# Reading a minibinder's interface with a PadR-family protein

The target is a PadR N-terminal domain-containing transcription regulator from Micrococcales, possibly a single domain of it: MVLDILVLATLQEGPLHGYELKRRVVRPSLSTVSNNSLYPALRRFEESGAVTVAVEQQEGRPARRTYSLTEVGRRQLVERISTLPAEKAANDEEFAVRFALFDQVRPEARVAVLRERLSAVEHKLATARELVAAHDAHAPASHRDLAAARLVAVLDDERRWTAELIAAEAGRADSDARGTESGAPAVARLLG

The starting design is a 64-residue minibinder: MSLKEELIRLARSGAHGIFFRIAVYFYRQAQRARRSGGFSERLVRSLLSMARYYLDRYLAQRRR

In silico complex, binder last:
């Protein structure tokens, strides 16, 4: 779940008050997660030992709550990065939050996540190709008017890129997680 | 400053963390969609909106 990864990863950077944590992880209009999902998630993390809460009483104000990540929470984060459920593997945000944190997990976990993503992309591609076939059979088509052909091209490019990532991880299986390939230097090369 | 230039500048200055990395991912996806040609501008714009959103979250967390 995207929210869970965002909360744990944000707290990995240091303890935060609930207000500040909400400001960082809750998105008003672009999130699939409601504004009311944060505190139920924090309660689950507290109950599992993933997060601790320090309560500070204040005169004339509500108590101040500071949330901190524990060792249990760090292990839960690694598990969540390492596992992309098949029903979420087509979701770009579910994949993106995991991919952004690949330097925190073993190469085997990276490959497992990429394989789930590849399988989901291949399934969408097959569906898109069926739509193209149905459209052509129903009416004469201008090649310029085939919107489904554009979708097929995008999904095929995503399939190829995901397959290339899997091959790269297999070729670098002996590289440790200290690798510069997953951090800021790789970002600069991709953008350049 | 364009989104591309801003992301490059931040990367060169050592930007890291989950929000920045997600912003870069969505920016890359927008460029790959654009490179494939004949694309719905709506799809590219949606991906760029996601990139901008996560970049803004990154910048906000750096302020006091």
């Amino acid at each position: 779940m995207v929210l869970d990864i965002l909360v744990l990863a944000t707290l990995q950077e240091g303890p935060l008050h609930g207000y500040e944590l909400k400001r960082r992880v809750v998105r008003p209009s672009l999130s699939t997660v409601s504004n009311n999902s944060l505190y139920p998630a924090l309660r689950r993390f507290e109950e599992s030992g993933a997060v601790t809460v320090a309560v500070e009483q204040q005169e004339g104000r509500p108590a101040r709550r500071t949330y901190s990540l524990t060792e249990v929470g760090r292990r839960q984060l690694v598990e969540r990065i390492s596992t992309l459920p098949a029903e979420k593997a087509a979701n770009d945000e579910e994949f993106a939050v995991r991919f952004a944190l690949f330097d925190q997990v073993r190469p085997e976990a990276r490959v497992a996540v990429l394989r789930e993503r590849l399988s989901a992309v291949e399934h969408k591609l097959a569906t898109a190709r069926e739509l193209v076939a149905a459209h052509d059979a129903h009416a004469p088509a201008s090649h310029r008017d085939l919107a489904a052909a554009r979708l097929v091209a995008v999904l095929d490019d995503e399939r190829r890129w995901t397959a290339e990532l899997i091959a790269a991880e297999a070729g670098r299986a002996d590289s440790d997680a200290r690798g510069t390939e997953s951090g800021a230097p790789a970002v600069a090369r991709l953008l350049g | 400053m364009s989104l591309k230039e801003e992301l490059i500048r931040l990367a060169r200055s050592g930007a890291h963390g989950i929000f920045f990395r997600i912003a870069v991912y969505f920016y890359r996806q927008a460029q790959r969609a654009r490179r494939s040609g004949g694309f719905s501008e709506r799809l590219v714009r949606s991906l760029l909106s996601m990139a901008r959103y996560y970049l803004d979250r990154y910048l906000a967390q750096r302020r006091r």

The site is mostly helical. The target offers nonpolar surface around L6, V25, F95, A96, F99 and W161, acidic groups at D92, E93, D103, D157 and E158, and an arginine-rich stretch from R23 to R27. The binder meets it chiefly with helices 2 and 3.

All structures and binding effects here are computed predictions, not measurements. Every edit is to the binder, and each variant is compared with the reference, the best design up to that point.

## Along the binder's middle helix

What does F26→H do?

The variant is predicted to bind more weakly and is dropped. In the reference, this helix 2 phenylalanine rests against target D92, E93 and A96. Histidine is smaller and more polar, so it may cover that surface less well, but the variant cannot be placed reliably enough to check.

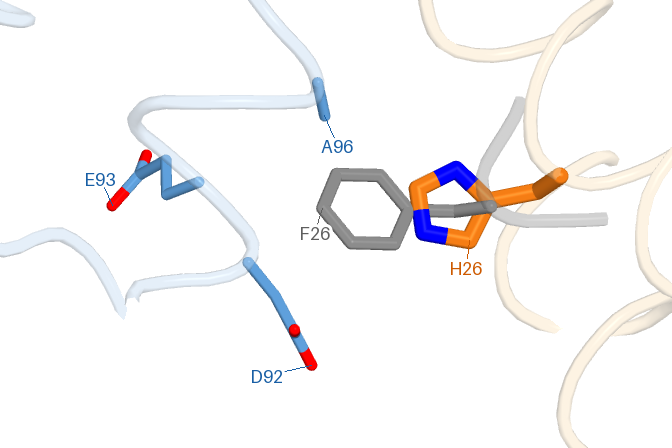
F26→H beside target D92, E93 and A96, with the old side chain gray, the new one orange and target residues blue. Only one of the repeated predictions is pictured each time, with dashes for its possible hydrogen bonds; the text goes by what most predictions agree on, which may be fewer bonds.

How does I18→K fare?

The modelled interface deteriorates, and I18 stays. This helix 2 isoleucine nestles among target L6, A9 and L101, all nonpolar. Burying a lysine's charge there would probably be costly, although the variant's pose is too uncertain to show where the side chain goes.

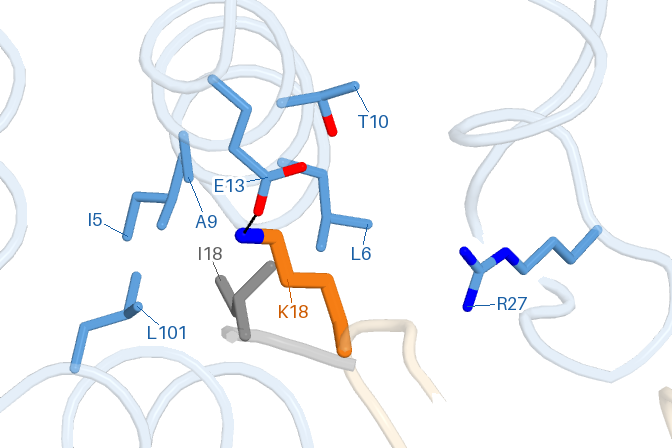
I18→K with target L6, A9, L101 and their neighbours.

What follows from Y25→W?

Predicted binding weakens, so the edit is set aside. The tyrosine, midway along helix 2, occupies a pocket lined by target F95, A96, F99 and W161. Tryptophan's double ring may be too bulky for it, an inference with no dependable pose to support it.

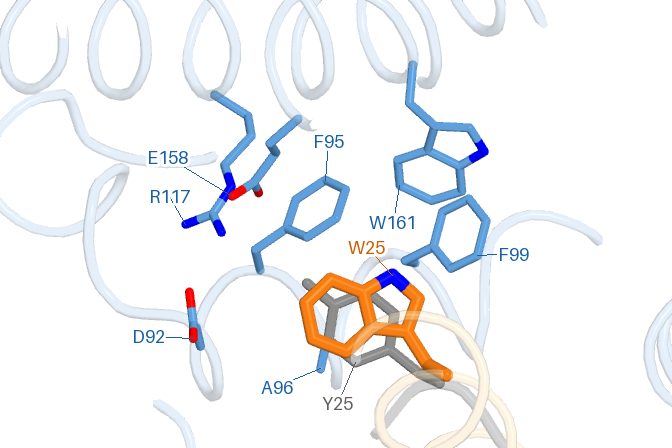
Y25→W among target F95, A96, F99 and W161.

What is the effect of R32→H?

This variant is predicted to bind more weakly, leaving the starting design as the reference. Late in helix 2, R32 forms salt bridges with target D157 and E158, hydrogen-bonds to the D157 backbone and lies against W161. Histidine is shorter and mostly neutral, so it probably cannot serve this acidic patch. Its position remains unresolved.

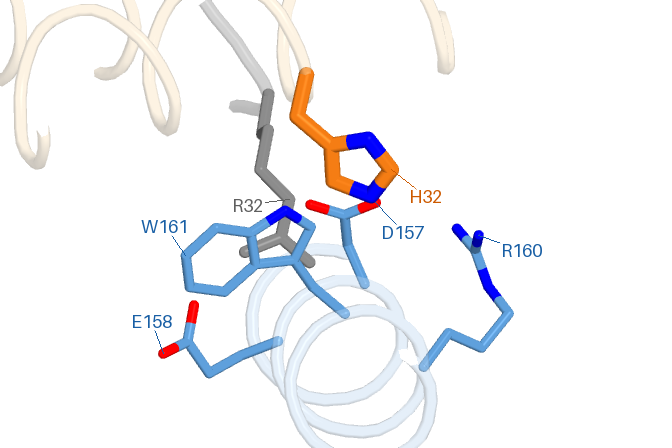
R32→H near target D157, E158 and W161.

## Helix 3 and the polar surroundings

What happens with A60→L?

The modelled interface improves, and the variant becomes the reference. The alanine, near the end of helix 3, has no consistent contact with the target, and the leucine only grazes target R23. So light a touch does not explain the gain well.

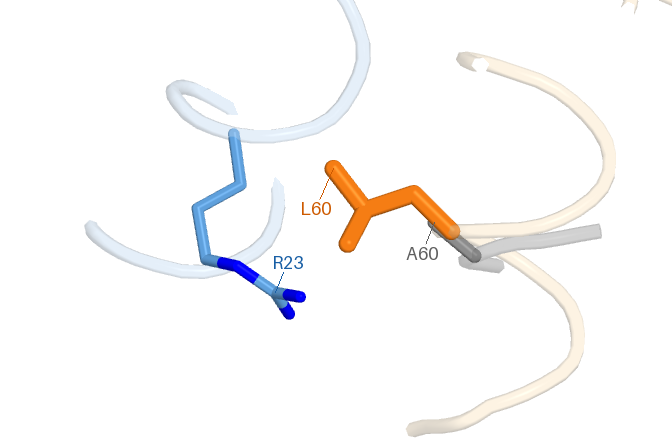
A60→L next to target R23.

How does Q29→K compare?

It is predicted to bind more tightly and is carried forward with L60. The helix 2 glutamine hydrogen-bonds to target E158 and leans on W161. Lysine instead lies against target D92 and forms salt bridges with D92 and E158, which plausibly outweighs the nearby positive charge of target R117.

Other contacts shift too. Binder Y25 gains hydrogen bonds to target R117 and E158, and binder R32 trades its backbone hydrogen bond with D157 for packing against that residue. Binder F19 loses touch with target R24, and binder R57 loses a hydrogen bond to the V25 backbone.

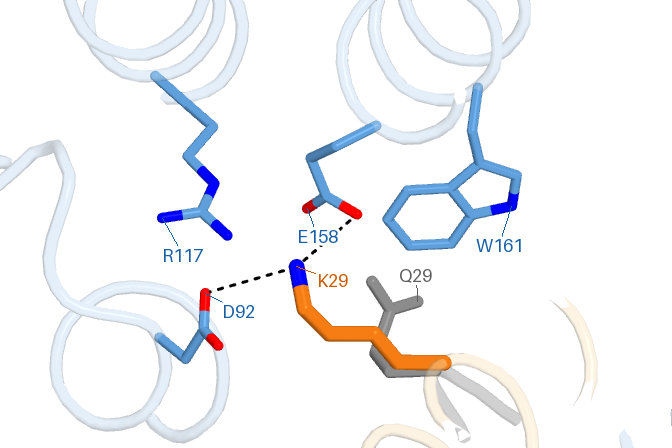
Q29→K among target D92, R117, E158 and W161.

What comes of H16→F?

Predicted binding is essentially unchanged, so the edit is not kept. The histidine sits in the loop before helix 2 without a lasting target contact. Phenylalanine reaches target G183, and binder R64 picks up a salt bridge with target E20, but these additions bring no net benefit.

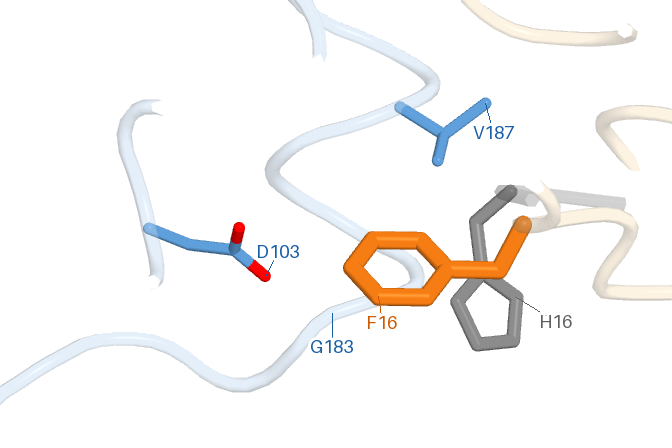
H16→F with target D103, G183 and V187.

What does R32→E do?

The modelled interface deteriorates sharply, and R32 stays. The arginine pairs with target D157 and E158 and rests against W161, whereas glutamate would bring a negative charge to that acidic patch. Repulsion is a likely cause, though no trustworthy pose emerges. Together with the histidine result, this suggests the position needs a long, positive side chain.

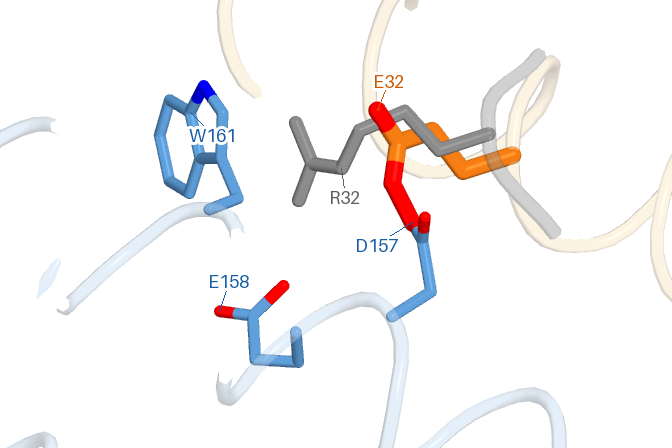
R32→E near target D157, E158 and W161.

How does R57→Q turn out?

The variant is predicted to bind much more weakly and is discarded. From helix 3, the arginine hydrogen-bonds to the backbone of target R23 and V26. Glutamine bonds to the backbone of R23 and R24, while binder S36 gains contact with target A153. Since hydrogen bonding persists, the contacts do not account for so large a loss. Arginine's reach and charge may suit these backbone carbonyls better.

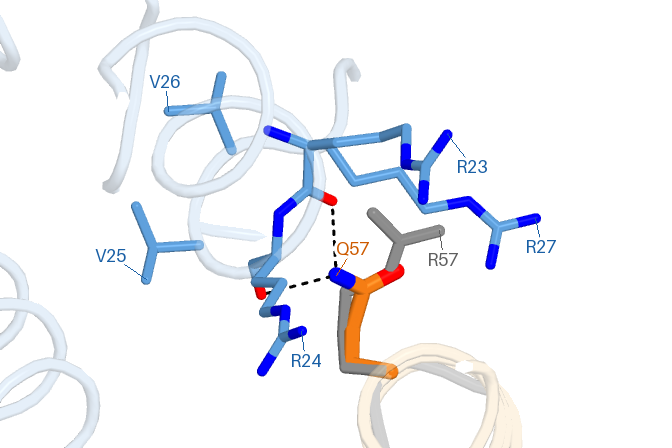
R57→Q beside the target stretch from R23 to R27.

What is the result of Y54→F?

Predicted binding falls steeply, and Y54 is retained. This helix 3 tyrosine both rests against target E93 and hydrogen-bonds to it. Phenylalanine lacks only the hydroxyl, which points to that bond as important, although the variant's own placement is uncertain.

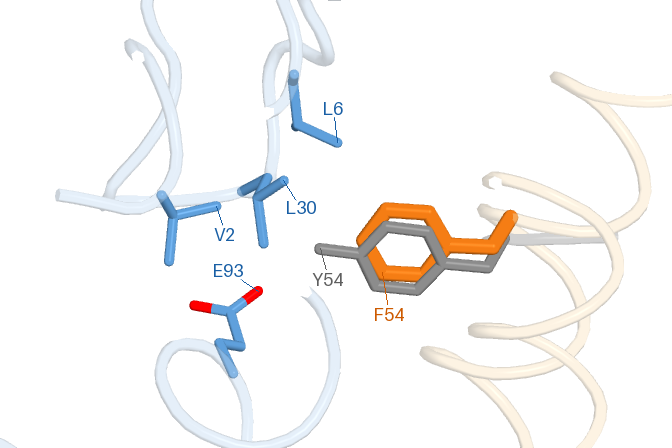
Y54→F with target V2, L6, L30 and E93.

## The nonpolar face and the periphery

What about Y25→F?

The variant is predicted to bind much more tightly and becomes the reference, keeping K29 and L60. The tyrosine's hydrogen bonds to target R117 and E158 disappear, while the phenylalanine keeps contact with F95, A96 and W161 and also meets F99.

Without the hydroxyl, the ring may settle better into this nonpolar pocket. A hydrogen bond has to repay the cost of taking a polar group out of water, and the hydroxyl seems to do so at position 54 but not here.

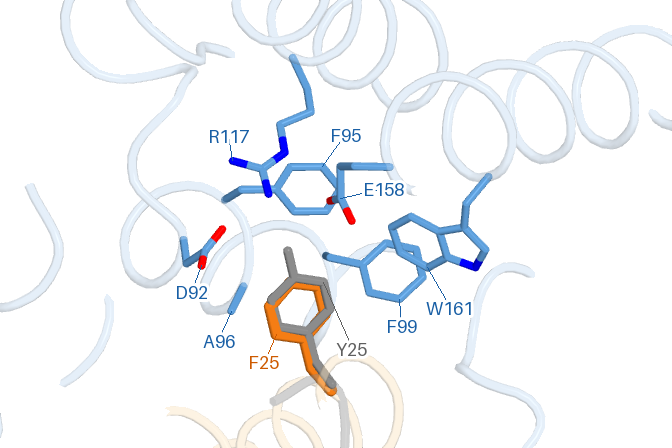
Y25→F with target F95, A96, F99, R117, E158 and W161.

How does F19→V fare?

The modelled interface deteriorates greatly, so F19 stays. Early in helix 2, its ring lies against target L6 and V25, whereas valine keeps no regular contact. The smaller side chain apparently cannot span the gap, showing that nonpolar character alone is not enough.

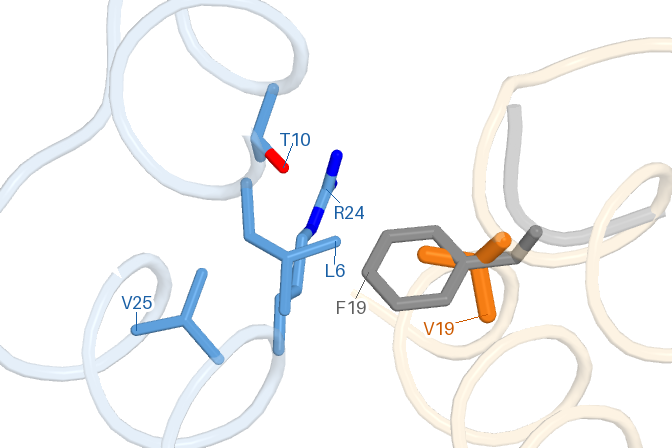
F19→V near target L6, T10, R24 and V25.

What follows from S40→Q?

The modelled interface holds level, and the reference stands. The serine, in the loop between helices 2 and 3, just brushes target R150. The longer glutamine lies more fully against it, but this contact at the rim appears to add little.

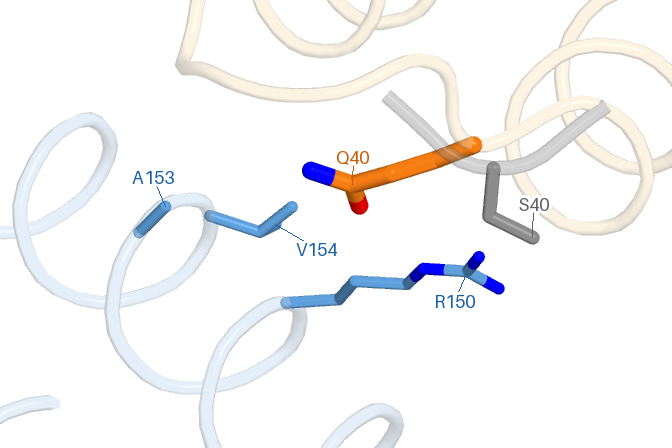
S40→Q with target R150, A153 and V154.

What happens with F20→Y?

Predicted binding stays about the same, and the edit is not adopted. Neither ring at this helix 2 position touches the target consistently, so the added hydroxyl has no evident partner. Elsewhere, binder R57 gains a hydrogen bond to the target V26 backbone without shifting the outcome.

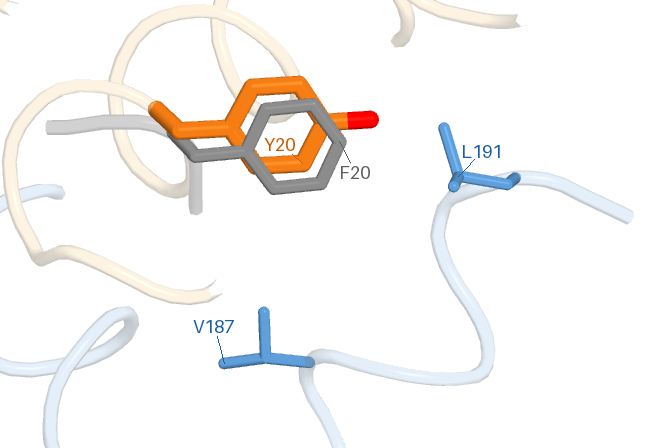
F20→Y with target V187 and L191.

What is the effect of K4→Y?

There is no appreciable change in predicted binding, and K4 remains. Neither lysine nor tyrosine engages the target steadily from this helix 1 position, which probably explains why exchanging a charge for a ring matters so little.

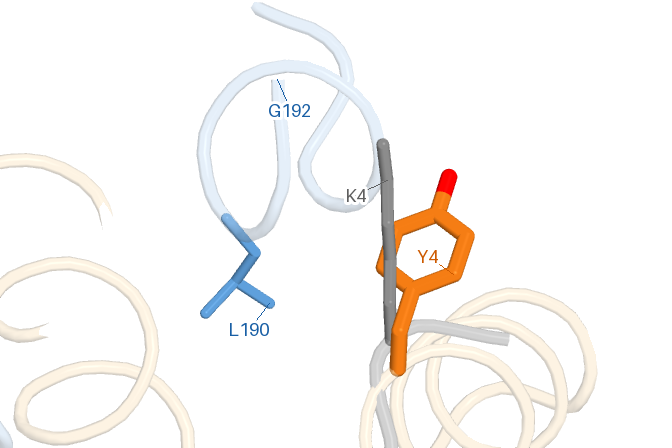
K4→Y with target L190 and G192.

How does F25→L compare?

This variant is predicted to bind far more weakly, so F25 is kept. Leucine still touches target A96 and F99 and adds A100, but loses F95 and W161. Binder R32 also gives up its salt bridge with E158 while gaining a hydrogen bond to the D157 backbone. Across all the side chains tried, the pocket seems to favor a plain aromatic ring, with leucine too small, tryptophan too large and tyrosine too polar.

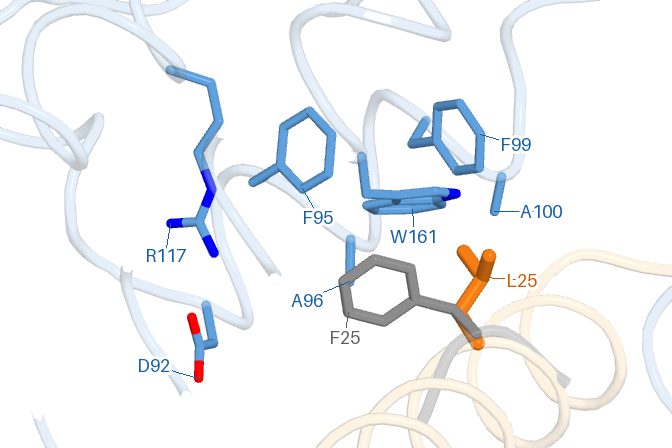
F25→L among target F95, A96, F99, A100 and W161.

What comes of R63→T?

The modelled interface is about as good as before, and the reference is unchanged. In the binder's tail, the arginine has no stable target contact and threonine merely skims target R23, so neither seems to contribute much.

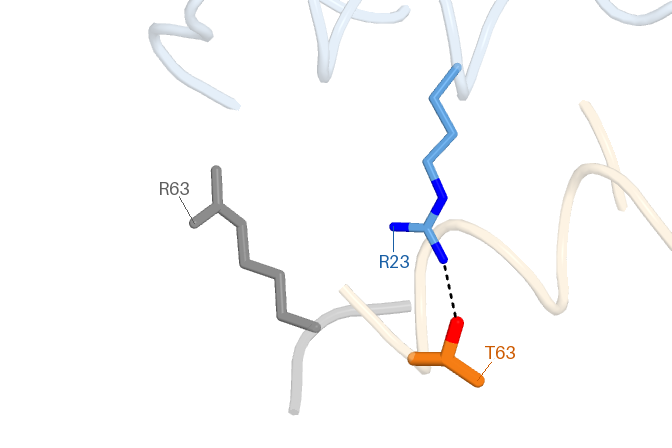
R63→T near target R23, with the old binder laid onto the new pose.

## The whole interface

The best design carries Y25→F/Q29→K/A60→L. It is predicted to bind much more tightly than the starting design, and its interface is modelled with confidence.

Its sequence is: MSLKEELIRLARSGAHGIFFRIAVFFYRKAQRARRSGGFSERLVRSLLSMARYYLDRYLLQRRR

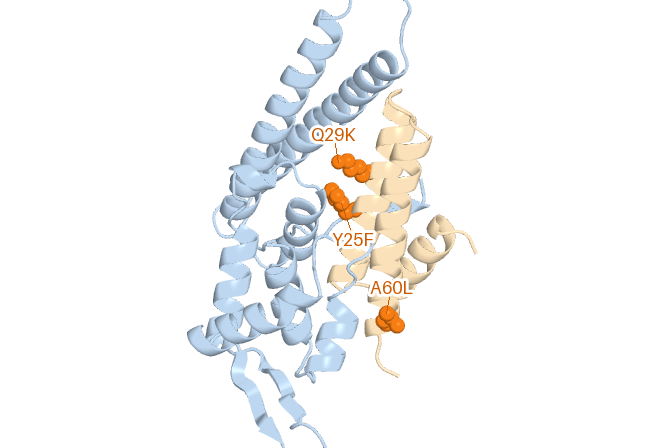
The final complex, with the target pale blue, the binder pale orange and the side chains that differ from the start as orange spheres.

What does this target want from a binder?

The predictions favor a well-fitted nonpolar face on helix 2. Binder I18 and F19 cover the patch around target L6, F25 fills the pocket between F95, A96, F99 and W161, and F26 rests against D92 and E93.

Around that face, they favor long, positive side chains facing the target's acids: K29 at D92 and R32 at D157 and E158. The K29 salt bridge with E158 is absent from the final model. On helix 3, they favor Y54, whose hydroxyl meets target E93, and R57, which bonds to the backbone around target R23. Leucine is preferred to alanine at 60 for unclear reasons, while the edits tried at 4, 16, 20, 40 and 63 make little difference.

The predictions argue against a charge at 18, a small side chain at 19, a polar ring at 26 and any departure from phenylalanine's size and nonpolar character at 25. They also disfavor removing the hydroxyl at 54, or replacing the arginine at 32 or 57 with a shorter side chain that lacks its positive charge.